# Shaping a minibinder for a TIL domain-containing protein

Our target is a TIL domain-containing protein from Obtectomera: MGQLFITLLVVFFLKSSLGSQPCGVNEYLESCAKDCLYDNCPKNAQDDSVSCASPKECVSACKCIFNHRRADNGTCIQTTSCPPFDCPANEVFDPCPSFCPGEDCKSATPHGLCPFPMLLVVYCTPSCRCPRGHWRKNGVCVPYEECGI

We start from this 94-residue minibinder: GDEYREYLQAYLEHIVKRAKRMFSREEFERAMEKFLERNPEMRRYLTPDGKFLKEAEKADAALLLRARRSFVRVFREAATDQQAKEVFAALEAQ

The predicted pose of the binder on its target:
Amino acid sequence: MGQLFITLLVVFFLKSSLGSQPCGVNEYLESCAKDCLYDNCPKNAQDDSVSCASPKECVSACKCIFNHRRADNGTCIQTTSCPPFDCPANEVFDPCPSFCPGEDCKSATPHGLCPFPMLLVVYCTPSCRCPRGHWRKNGVCVPYEECGI
Amino acid sequence: GDEYREYLQAYLEHIVKRAKRMFSREEFERAMEKFLERNPEMRRYLTPDGKFLKEAEKADAALLLRARRSFVRVFREAATDQQAKEVFAALEAQ
């Protein structure tokens, strides 16, 4: 009876001591963490539009490393690996859209190529985008020919 | 030409939007005021809460390039968390 209790307690204490990791894989300890929806894989296009809330007092928290998001199972995965969310009709999910060419008709080109030297995408924002060859006119994806002037 | 200017304005709008998502409202407006103090010509085109005014279509390319560079540096300096620091450091390195 006492031997079994002692064995279980020793295993418990060893696990507790050995398990003192500050953060998991692809995480870092942020000393004054903000509560940000962009910390997670987005569930819809609106999730990335909300600004962060500053806490009144600094509280440490584990956050995903750069260009990683927290998945539903609690792990930090590359942002490009987040599961796609539903898009409106005539739009497609893009896990890491380029800035150029722009999405609206003002940015439309016949070939869909950026006409300027590109700045690389430094941070992925999963989004619903117009399909290739389509551009936004008043919020609706239309073929290049319908953009007009 | 006008196409390059429009590209530069769209890029500045993009990084302003990024900053609005990565900073709290109070942090963003404080950093934006510092940016506007360093770039007073931009007050005609951009509000402290990050809205572009219609007059922004009149900002020239040289101003937009200087404003982009200054904006990125101000927001890198203002960042309080590592993700924001890394995003604005990467933008500054370009």

Nothing here comes from an assay: a model predicts every structure and every effect on binding.

The site is mostly loops. The binder's helix 1 lays Tyr4, Tyr7, Tyr11 and His14 across a hydrophobic patch around target Phe99 and Phe116, then runs on toward target Tyr38, Tyr123 and the polar stretch from Asp48 to Ser54. Helix 6 covers target Tyr28 and Phe66, and the loop leading into it passes target Glu30 and Lys34. We compare each mutant with the working design, the best one so far.

1. We begin with E3A/K20A/Q83H. In helix 1, Glu3 grazes target Phe116 and Lys20 grazes target Ser51; in helix 6, Gln83 hydrogen-bonds to the backbone of target Cys64. The calculation is indifferent, so we keep the starting design. His83 preserves that bond and Ala20 bonds to Ser51 through its backbone, so little seems to be lost.

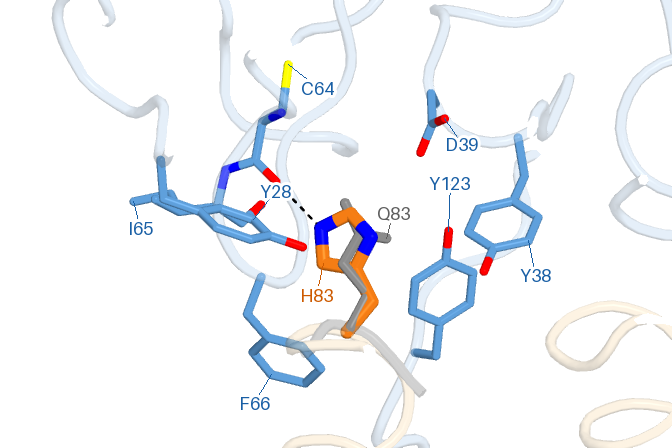
Q83H beside target Cys64, Phe66 and Tyr123, with the old side chain gray, the new one orange and target residues blue. Dashes in these pictures mark polar contacts in a single prediction; the text goes by what most predictions agree on, which may be fewer bonds.

2. Q82E/A90Q changes helix 6, where Gln82 rests on target Tyr28 and makes a backbone hydrogen bond to target Glu30, while Ala90 meets target Val122. The result is a tie, and we keep neither substitution. Glu82 holds Tyr28 without the bond and Gln90 reaches target Val121, perhaps an even trade.

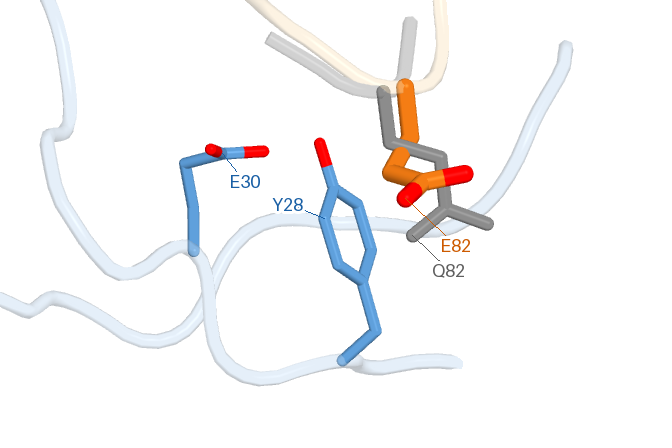
Q82E with target Tyr28 and Glu30.

3. Now take R21Q/A90L. Arg21, in helix 1, lies against target Asp48 and Ser49, bonding to the Asp48 backbone; Ala90 touches target Val122. The calculation favors this mutant, which becomes the working design. Gln21 settles against target Tyr38 and Asp48, and Leu90 against target Phe66. Covering those aromatic rings plausibly helps, though we cannot divide the credit.

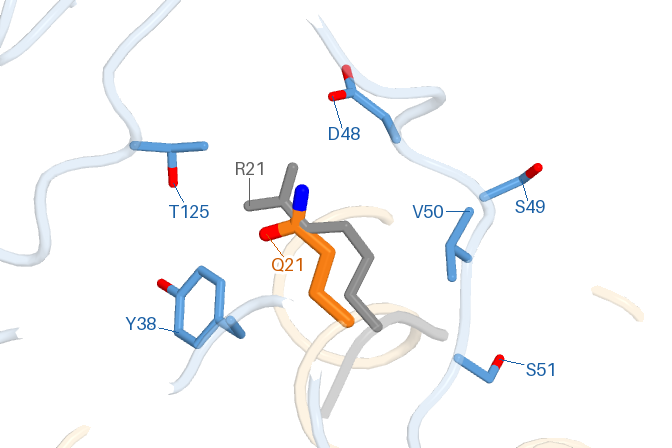
R21Q among target Tyr38, Asp48 and Ser49.

4. In Y7M/F23N, we replace Tyr7, which contacts target Phe99, Cys100, Cys114 and Phe116 and bonds to the Pro117 backbone, and loop residue Phe23, whose backbone pairs with that of target Cys52. The pair is disfavored and dropped. Met7 finds only target Pro115, Asn23 loses the pairing, and binder Tyr4 leaves Phe116. A flexible chain probably fills this patch less well than a ring.

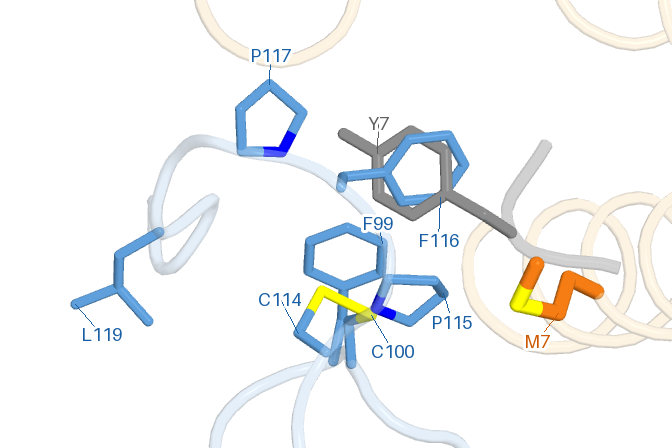
Y7M near target Phe99, Pro115 and Phe116.

5. R18P/M22I/F23V alters the end of helix 1 and the adjoining loop. Arg18 touches target Tyr123 and bonds to target Thr125, Met22 touches target Tyr38 and Tyr123, and Phe23 pairs with target Cys52. The calculation disfavors it, and we discard it. Pro18 and Ile22 retain only Tyr123, while Val23 just brushes Cys52. Proline may also strain the helix.

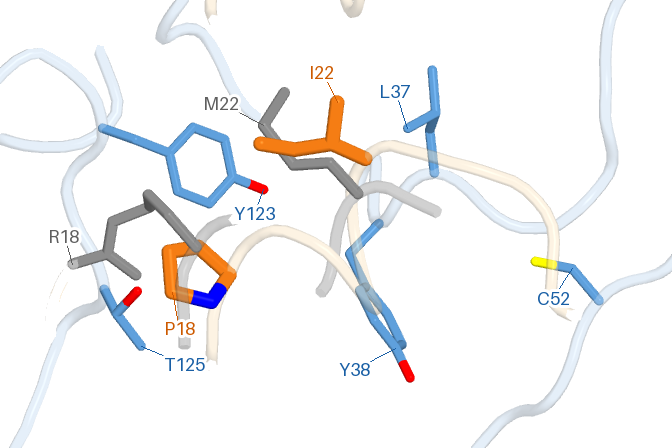
M22I and R18P with target Tyr38, Tyr123 and Thr125.

6. Y4W/Q82F involves both helices: Tyr4 lies on target Phe116, and Gln82 meets target Tyr28 and Glu30. We see no real change, and the working design stands. Trp4 and Phe82 keep the same partners, so the added bulk apparently finds little more to cover.

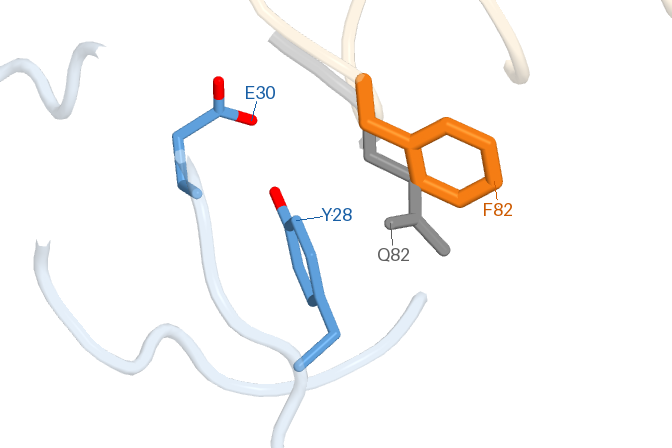
Q82F beside target Tyr28 and Glu30.

7. Consider K17R/Q82I/Q83M. Lys17, in helix 1, forms a salt bridge with target Asp48. Gln82 meets target Tyr28 and Glu30, and Gln83 touches target Phe66 while bonding to target Cys64 and Tyr123. This mutant is strongly disfavored and set aside. The model cannot place it reliably, so we have no new contacts to explain the result.

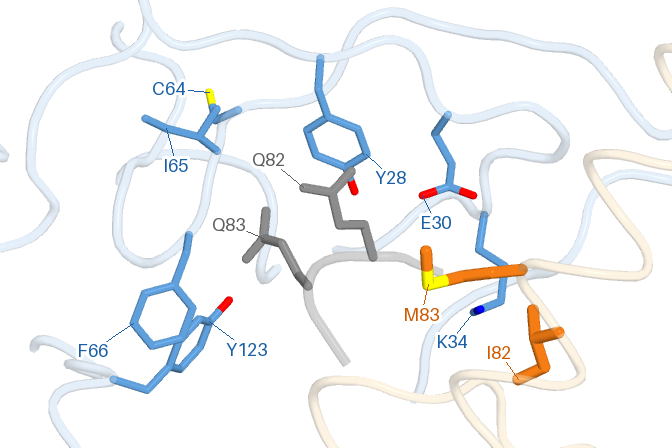
Q83M and Q82I, overlaid on the earlier design's pose, near target Tyr28, Cys64 and Phe66.

8. Q83P/V87L replaces that same Gln83 along with Val87, which touches target Phe66 one turn further along helix 6. It is favored by the calculation, and both substitutions go forward. Pro83 gives up the glutamine's hydrogen bonds but sits against target Tyr28 and Phe66; Leu87 stays on Phe66. Proline is often comfortable near the start of a helix, and nonpolar packing may outweigh the lost bonds.

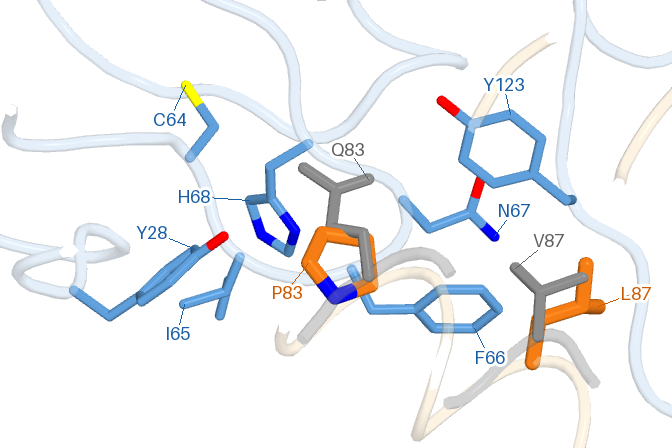
Q83P and V87L around target Tyr28, Phe66 and Tyr123.

9. With Y7F/S24T, we change Tyr7, in the target's Phe99 patch, and loop residue Ser24, which skims target Lys34, Ser51, Cys52 and Ser54. The calculation has no preference, so neither is adopted. Thr24 makes closer contact, and Phe7 keeps target Phe99, Cys100 and Phe116 without the bond to Pro117. That suggests the ring matters more than its hydroxyl.

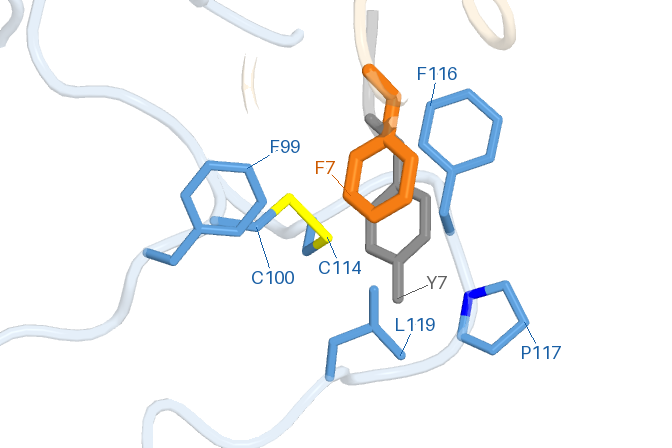
Y7F among target Phe99, Phe116, Pro117 and Leu119.

10. K17E/L91G swaps Lys17, which lies against target Asp48, and Leu91 of helix 6, which has no consistent target partner. The mutant is disfavored, and we leave it. Glu17 makes no lasting contact, binder Arg18 loses its salt bridge to Asp48, and Gly91 scarcely reaches target Leu120. Repulsion between acids is one plausible cause; glycine loosening the helix is another.

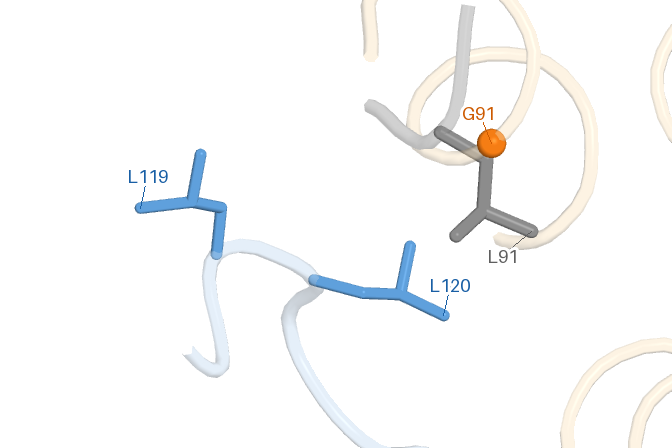
L91G near target Leu119 and Leu120.

11. Next is K20Y/E86Y. Lys20 leans on target Ser49, and Glu86, in helix 6, on target Phe66. The outcome is about level, so the working design stays. Tyr20 spreads over target Ser49 to Ser51, bonding to the Ser49 backbone. Tyr86 holds Phe66, but binder Leu90 loses it, so gains and losses may cancel.

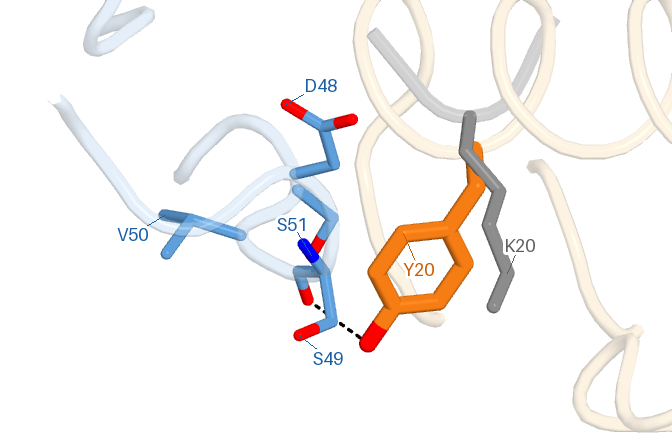
K20Y along target Asp48, Ser49, Val50 and Ser51.

12. Q21R/L87V restores two starting residues. Gln21 currently touches target Tyr38 and Asp48 and bonds to target Thr125; Leu87 covers target Phe66. The calculation disfavors this heavily, so we keep Gln21 and Leu87. Arg21 gains a salt bridge with Asp48 but loses Tyr38 and Thr125, while binder Arg18 loses its own bridge. Val87 touches target Phe66 and Tyr123. The arginines may compete, though the smaller valine could also contribute.

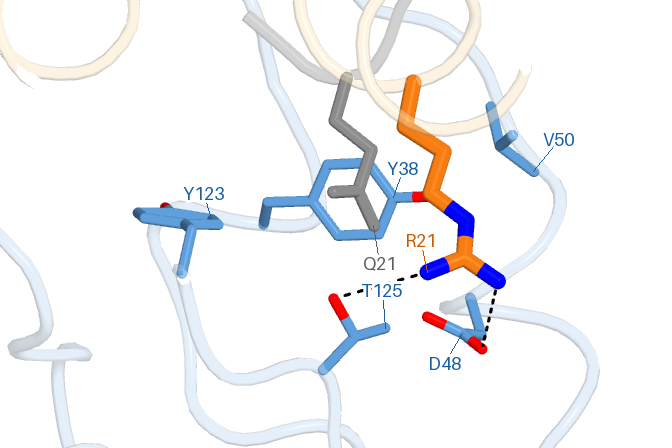
Q21R with target Tyr38, Asp48 and Thr125.

13. Y7R/D81M/L90M spans three places: Tyr7 in the target's Phe99 patch, loop residue Asp81 salt-bridged to target Lys34, and Leu90 on target Phe66. It is disfavored and goes no further. Met81 lies against target Glu30, Lys34 and Lys63, and Met90 adds target Val121, but Arg7 shifts to target Pro115 and Phe116, abandoning Phe99. Losing the ring is again a likely cost.

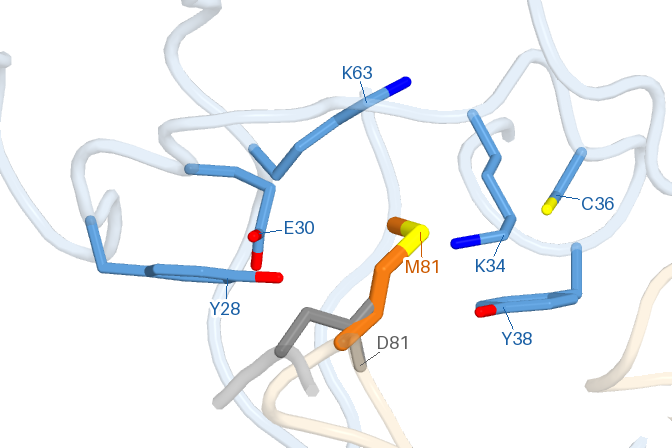
D81M among target Glu30, Lys34 and Lys63.

14. In K17H/P83W/L90W, the outgoing Lys17 touches target Asp48, Pro83 touches target Tyr28 and Phe66, and Leu90 shares Phe66. The calculation disfavors the combination, and we retain the working design. His17 keeps Asp48, Trp83 reaches widely, including target Tyr38, Ile65 and His68, and Trp90 moves to target Leu119 and Leu120. These plentiful contacts do not explain the outcome; crowding is one possibility.

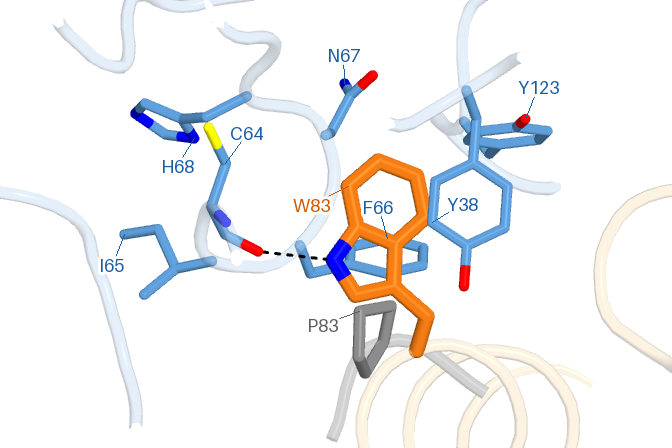
P83W beside target Tyr38, Phe66, His68 and Tyr123.

15. Now E3R/K20R/D81S. Glu3 rests on target Phe116, Lys20 on target Ser49, and Asp81 pairs with target Lys34. This mutant is favored and becomes the working design. Arg20 keeps Ser49 and adds a backbone bond to target Ser51, while Arg3 and Ser81 make only glancing contacts. Elsewhere, binder Ser24 and Glu26 engage target Ser54. A better seat on that loop may help, as may removing an acid near target Glu30, but no substitution is tested alone.

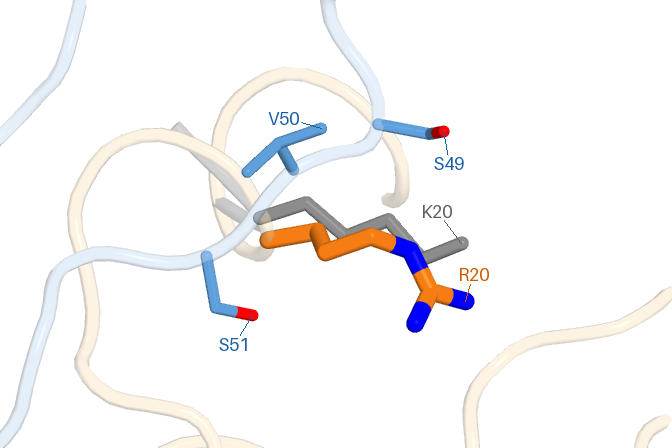
K20R against target Ser49, Val50 and Ser51.

16. A10M/R20N changes helix 1, where Ala10 touches target Phe99 and Arg20 meets target Ser49 and Ser51. The calculation rates it about the same, and we adopt neither. Met10 stays on Phe99, and Asn20 hydrogen-bonds with both serines. Such bonds may simply replace bonds to water.

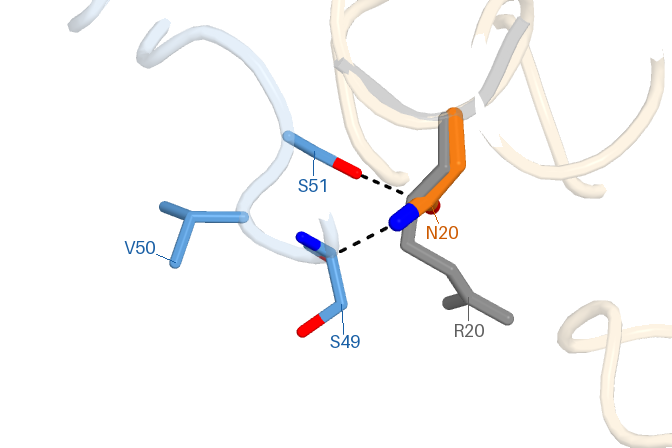
R20N alongside target Ser49, Val50 and Ser51.

The best design is mutant 15, which carries E3R/K20R/R21Q/D81S/Q83P/V87L/A90L and is strongly favored over the start, with a confidently predicted interface. Here is its sequence: GDRYREYLQAYLEHIVKRARQMFSREEFERAMEKFLERNPEMRRYLTPDGKFLKEAEKADAALLLRARRSFVRVFREAATSQPAKELFALLEAQ

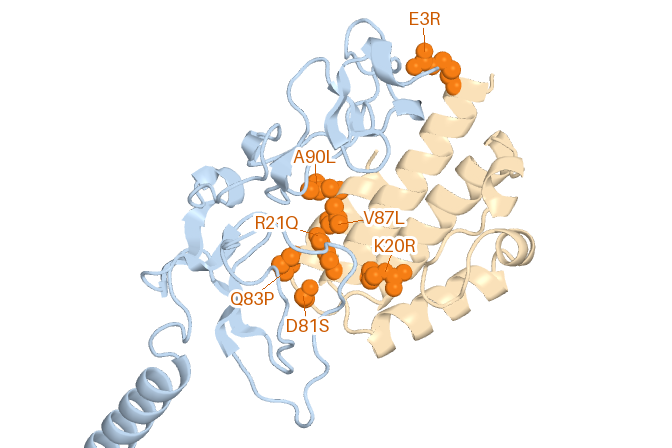
The final complex, with the target pale blue, the binder pale orange and side chains that differ from the start as orange spheres.

So what does this target want? The predictions favor covering its exposed aromatic rings. At target Phe99 and Phe116, that means an aromatic residue at binder position 7, tyrosine or phenylalanine, supported by Tyr4, Tyr11 and His14. At target Tyr28 and Phe66, it means moderately sized nonpolar side chains: binder Pro83, Leu87 and Leu90. Around target Tyr38, Asp48 and Tyr123, the preferred arrangement is a neutral binder Gln21 beside Arg18 and Met22, with the Phe23 backbone paired to target Cys52. Binder position 20 accepts varied side chains.

The predictions argue against losing the ring at binder position 7, an acid at 17, proline at 18, arginine at 21 with valine at 87, and tryptophans at 83 and 90. Each of these appears alongside other substitutions, so the individual lessons remain inferences.